Target (GMP phosphodiesterase delta subunit domain-containing protein): MNLRDADTGKIFWQKMEDFSAADREHEARVPKKLLKCRAVSREIEFWSEDALDDFRLEQRVHFNGTVIEEWHFKFGFVIPDSTNTWQNTIEAAPEAQMMPASALSGNVVIETLFYDGDRLLGTSRVRVFYV

Starting nanobody, numbered sequentially along the chain: QVQLQESGGGLVQAGGSLRLSCAASGRIDRFPFMGWYRQAPGKERELVATIFSSGNTLYADSVRGRFTIARDNAKNTVYLQMNSLNPEDTAVYYCNALPGVQRSGGLYVYWGQGTQVTVSS

All structures and outcomes described here were computed, and none has been checked by experiment.

## Variant 1

The binder received Leu98→Phe + Leu107→Phe in CDR3. Both leucines had rested on target Ile68, and Leu107 also met Glu69. This variant was predicted to underperform the starting design. The phenylalanines kept those contacts and Phe107 reached target Met99, but binder Gln102 lost its backbone hydrogen bonds to target Ile68 and Glu70. The added bulk may have displaced the loop, although neither replacement could be blamed individually.

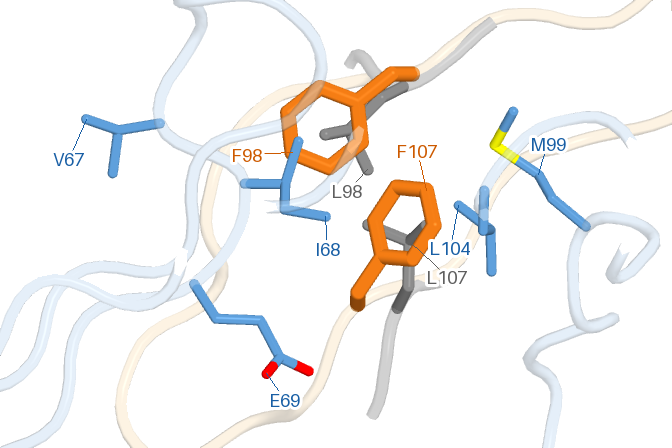
Leu98→Phe + Leu107→Phe near target Ile68, Glu69 and Met99, with old side chains in gray, new ones in orange and target residues in blue. Each close-up shows one of several predicted models, with close polar atoms joined by dashes; the text follows the consensus of the predictions, so the two can differ.

## Variant 2

Phe52→Gln + Val109→Trp altered binder CDR2 and CDR3. Phe52 had lain against target Phe63, Asn64 and Thr66, and Val109 against Met99. In silico, the pair looked like a major downgrade. No reliable binding arrangement emerged, so the loss of one aromatic ring could not be separated from the addition of another.

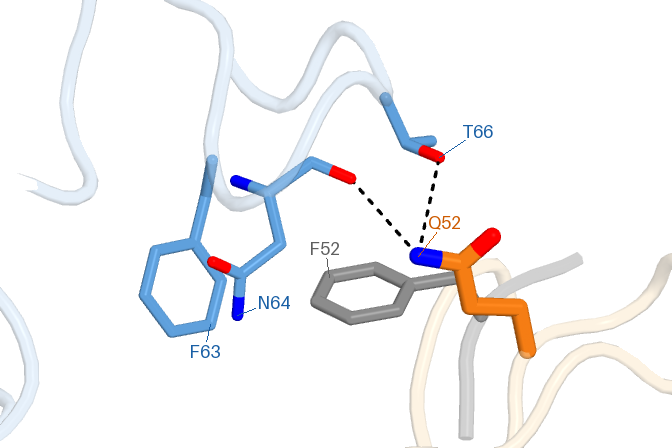
Phe52→Gln beside target Phe63, Asn64 and Thr66.

## Variant 3

Phe52→Tyr added a hydroxyl to the binder ring that contacted target Phe63, Asn64 and Thr66. After this replacement, predicted affinity was far lower. The complex could not be modelled with confidence, leaving the cause uncertain, but the site may suit the size and nonpolar character of phenylalanine closely.

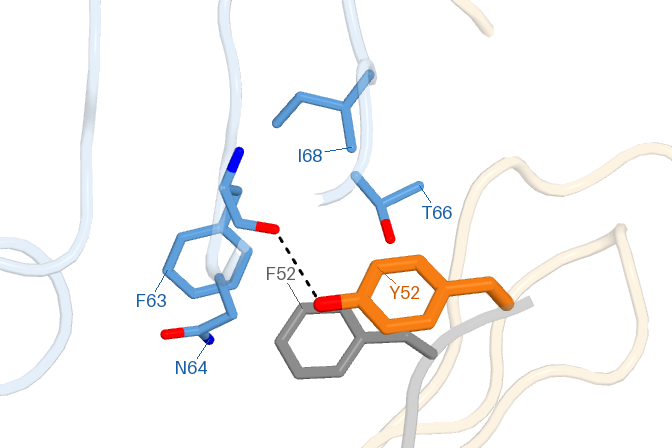
Phe52→Tyr with target Phe63, Asn64, Thr66 and Ile68.

## Variant 4

Tyr108→Phe removed the hydroxyl from a binder CDR3 residue lying on target Ala93 and Pro94. The modelled interaction kept about the strength of the starting design, which was retained. Phe108 still met Ala93 but no longer Pro94, suggesting that neither the hydroxyl nor the proline contact contributed much in this pose.

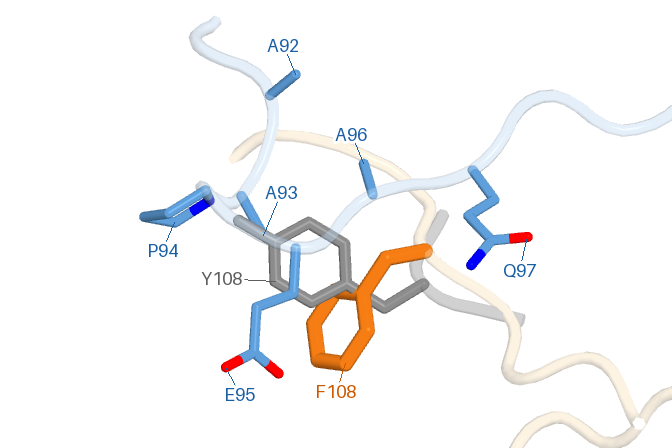
Tyr108→Phe alongside the target segment from Ala92 to Gln97.

## Variant 5

Phe52→Trp enlarged the binder side chain facing target Phe63, Asn64 and Thr66. The variant was predicted to fall far short of the starting design, and again no dependable pose was obtained. Together with the tyrosine result, this suggested that aromatic character alone was insufficient and that the site had little spare room.

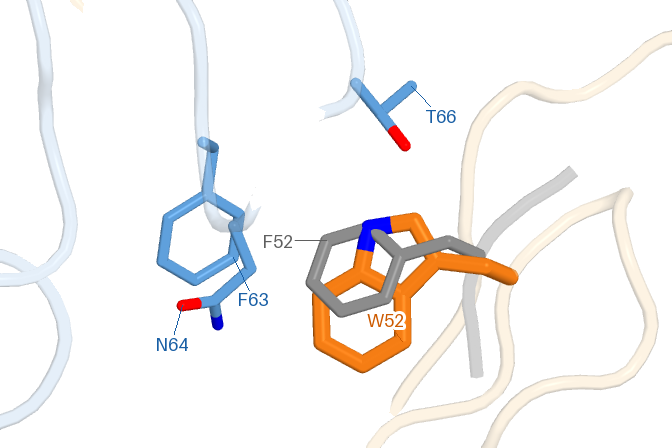
Phe52→Trp next to target Phe63, Asn64 and Thr66.

## Variant 6

Gly105→Ile placed a branched hydrophobic side chain in binder CDR3, where glycine had only grazed target Glu69, Trp71 and Glu91. Computationally, this looked like an upgrade, and it became the best design so far. The pose shifted, with Ile105 settling against target Val40, Ile90 and Ala92 and forming backbone hydrogen bonds with Glu91 and Ala93. Elsewhere, binder Pro32 gained contact with target Ile68 and binder Arg103 with target Trp71, while some other contacts lapsed. Burial of previously unused nonpolar surface probably helped, perhaps along with a less flexible loop.

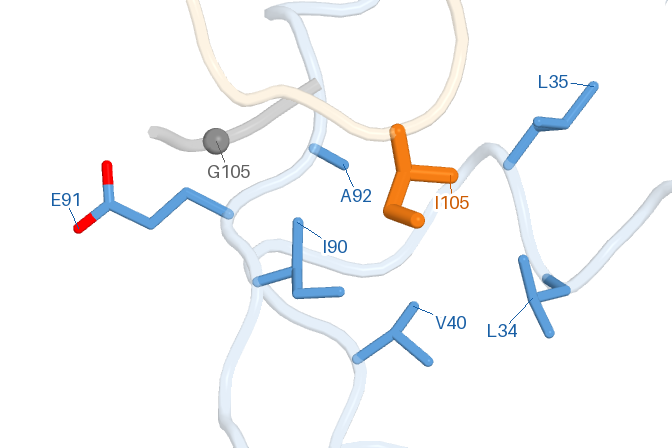
Gly105→Ile near target Val40, Ile90, Glu91 and Ala92, with the old binder superimposed on the new pose.

## Variant 7

Leu98→Val was introduced into the Ile105 design, shortening a binder side chain that rested on target Ile68. Predicted affinity fell. Val98 only brushed target Ile68 and Met99, and binder Gly106 lost a backbone hydrogen bond to Met99. Valine was probably too short to cover this hydrophobic patch as leucine had.

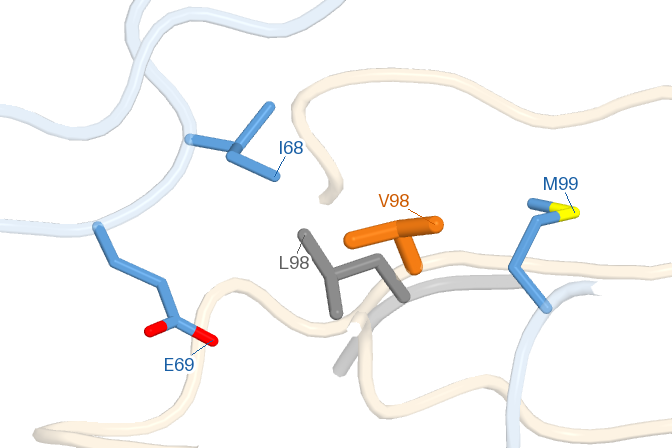
Leu98→Val facing target Ile68, Glu69 and Met99.

## Variant 8

Pro32→Val + Tyr108→Ala changed binder CDR1 and CDR3. Pro32 had touched target Ile68, while Tyr108 had contacted Ala93 and Pro94 and hydrogen-bonded to Gln97. The modelled interaction lost strength against the best design so far. Val32 still reached Ile68, but Ala108 retained only Ala93, although binder Trp111 gained a hydrogen bond to the target Gln97 backbone. Loss of the tyrosine ring, of proline's rigidity, or of both may have been responsible.

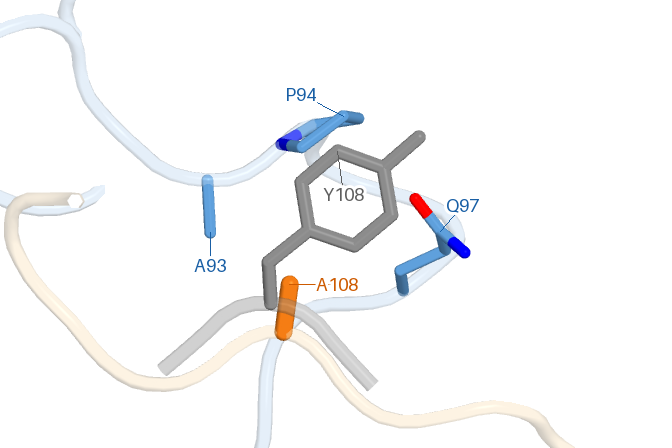
Tyr108→Ala beside target Ala93, Pro94 and Gln97.

## Variant 9

Val109→Ala trimmed a binder residue that contacted target Met98 and Met99 and shared a backbone hydrogen bond with Gln97. The variant was predicted to roughly match the best design so far, and it was not carried forward. Ala109 preserved the hydrogen bond and the Met99 contact, suggesting that a small side chain sufficed here.

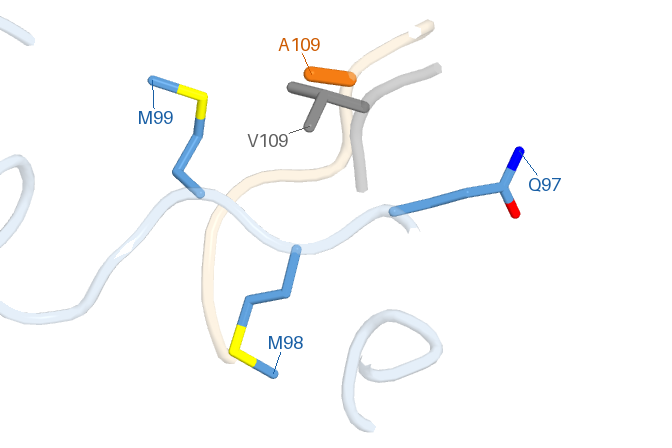
Val109→Ala against target Gln97, Met98 and Met99.

## Variant 10

Ser104→Gly removed a binder CDR3 side chain that lay only loosely against target Glu69, Trp71 and the stretch from Ile90 to Ala93. In the calculations, this appeared to be a substantial downgrade. Gly104 formed a backbone hydrogen bond with target Glu70, while binder Pro32 parted from target Ile68 and binder Arg103 from target Phe73. The loop apparently rearranged unfavorably in this background, but the contacts did not explain the size of the loss.

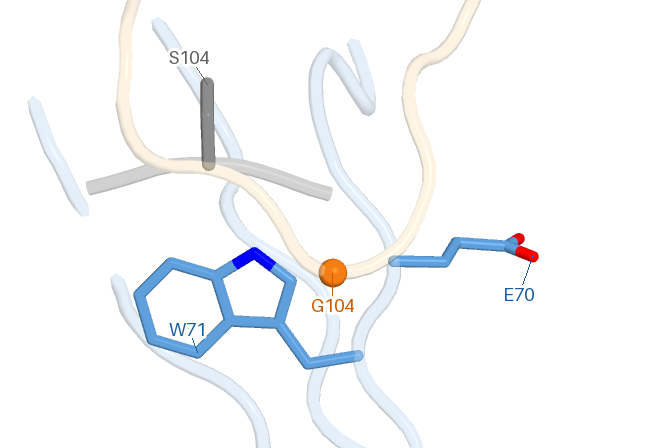
Ser104→Gly near target Glu70 and Trp71, with the old binder superimposed on the new pose.

## Variant 11

Phe33→Asp + Ile105→Phe changed two hydrophobic binder residues. Phe33, in CDR1, had covered target Phe63, Ile68 and Met99, and Ile105 had contacted Val40, Ile90 and Ala92. Afterwards, the expected affinity was much lower, and no trustworthy pose was found. A carboxylate would be costly to bury on that nonpolar patch, and a ring at position 105 might have been too large, but neither was tested alone.

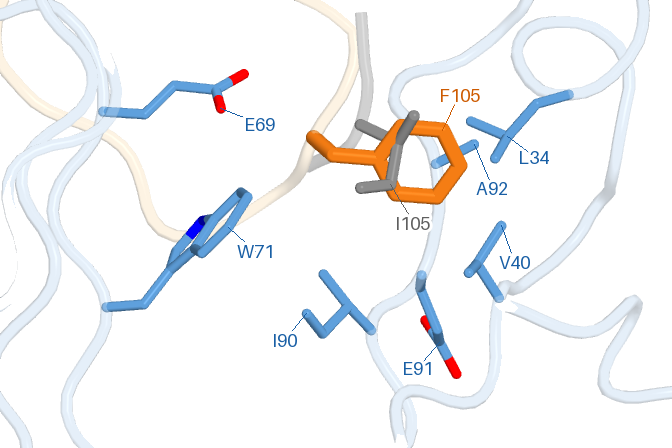
Ile105→Phe among target Val40, Trp71, Ile90 and Ala92.

## Variant 12

Pro32→Val was made by itself, replacing the binder proline that touched target Ile68. The computed interaction was far weaker than that of the best design so far. Val32 only skimmed target Thr66, Val67 and Ile68, and in binder CDR3, Gly106 lost its hydrogen bond to target Met99 and Leu107 its contact with target Phe63. Valine thus appeared poorly suited here, although the contacts did not reveal why the loss had been milder alongside Tyr108→Ala.

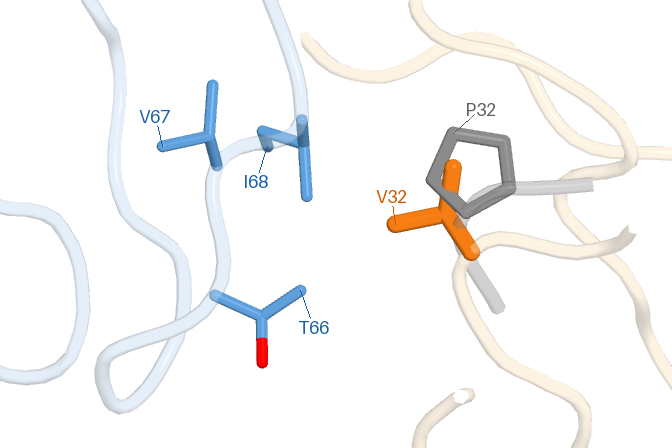
Pro32→Val beside target Thr66, Val67 and Ile68.

## Variant 13

Val109→Tyr introduced a large aromatic group where the binder valine had met target Gln97, Met98 and Met99. This variant was predicted to underperform the best design so far by a wide margin, and its pose was unresolved. Crowding seemed plausible, since alanine had been tolerated and the earlier variant containing Trp109 had also lacked a reliable pose.

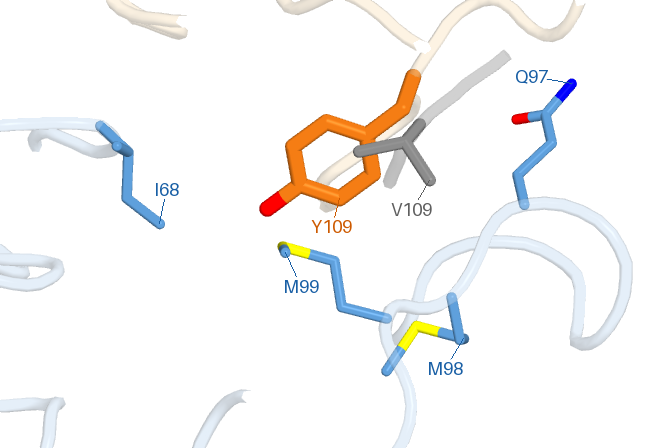
Val109→Tyr with target Ile68, Gln97, Met98 and Met99.

## Variant 14

Gln102→Arg + Leu107→Phe were combined in binder CDR3. Gln102 had made only glancing contact with target Glu69 and Trp71, whereas Leu107 had nestled among target Phe63, Ile68, Met99 and Leu104. In silico, the pair looked like an improvement, and it became the best design so far. Arg102 formed a salt bridge with target Glu91, and Phe107 extended its contacts to target Val61, Glu69 and Val108. Charge pairing and fuller hydrophobic packing could each have contributed. Phe107 had also been part of the first variant, predicted to be weaker, but there it was paired with Phe98 and preceded the shift in pose.

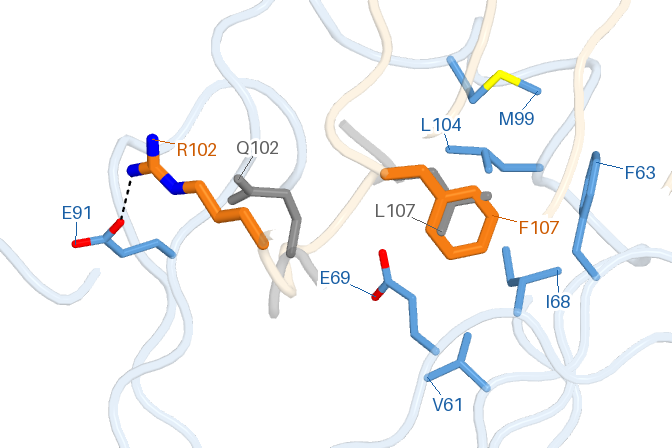
Gln102→Arg + Leu107→Phe with target Val61, Phe63, Ile68, Glu91, Met99 and Leu104.

## Variant 15

Pro32→Leu + Ser104→Gly were added to the design carrying Arg102, Ile105 and Phe107. Binder Pro32 had contacted target Ile68, and binder Ser104 now lay on target Ala92 and Ala93. Predicted affinity rose, and both replacements were kept. Leu32 met target Thr66, Gly104 made only marginal contacts, and binder framework residues Tyr37 and Leu47 gained contact with target Ala103, although the salt bridge from binder Arg102 disappeared. Because Ser104→Gly alone had been strongly unfavorable earlier, its effect probably depended on Leu32 or the altered CDR3. The contacts did not clearly account for the gain.

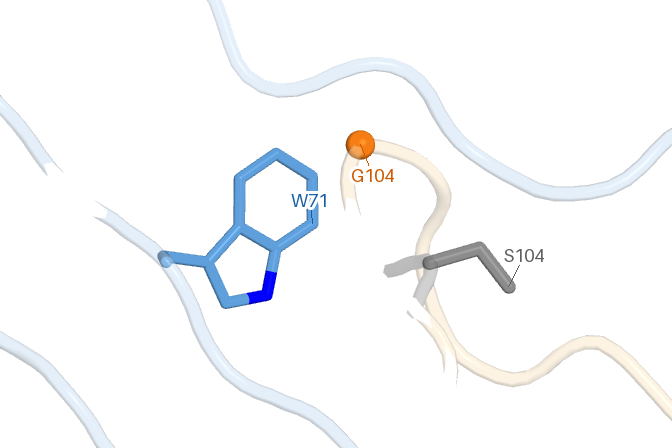
Ser104→Gly near target Trp71, with the old binder superimposed on the new pose.

## Final design

The best design overall carried Pro32→Leu + Gln102→Arg + Ser104→Gly + Gly105→Ile + Leu107→Phe. It had a confidently modelled interface and was predicted to bind far better than the starting nanobody.

Final sequence: QVQLQESGGGLVQAGGSLRLSCAASGRIDRFLFMGWYRQAPGKERELVATIFSSGNTLYADSVRGRFTIARDNAKNTVYLQMNSLNPEDTAVYYCNALPGVRRGIGFYVYWGQGTQVTVSS

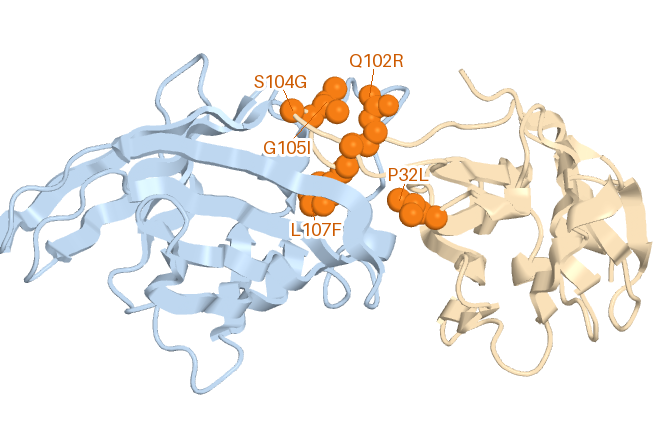
The final complex, with the target in pale blue, the binder in pale orange and side chains that differ from the start as orange spheres.

## What the target favors

The predictions favored hydrophobic coverage of target Phe63, Ile68 and Met99, provided by binder Phe33, Phe52 and Leu98. In CDR3, they favored isoleucine at position 105, against target Ala92 and Ala93. In the shifted pose they also favored, together with Arg102, phenylalanine at 107, which finally sat among target Leu35, Met98, Met99, Leu104, Val108 and Tyr130.

Polar contacts anchored this loop. Binder Arg103 formed a salt bridge with target Glu70, and the backbones of binder residues 102, 106, 107 and 109 hydrogen-bonded to the target's Ile68–Glu70 strand and its Glu91–Met99 segment. An aromatic residue at binder position 108 and a small one at 109 appeared suitable, while Leu32 and Gly104 were supported only as a pair in the final background.

The predictions argued against replacing binder Phe52, even with another aromatic residue, against valine at 32 or 98, and against bulky rings at 109. A charge at 33 was chemically suspect, though never tested alone.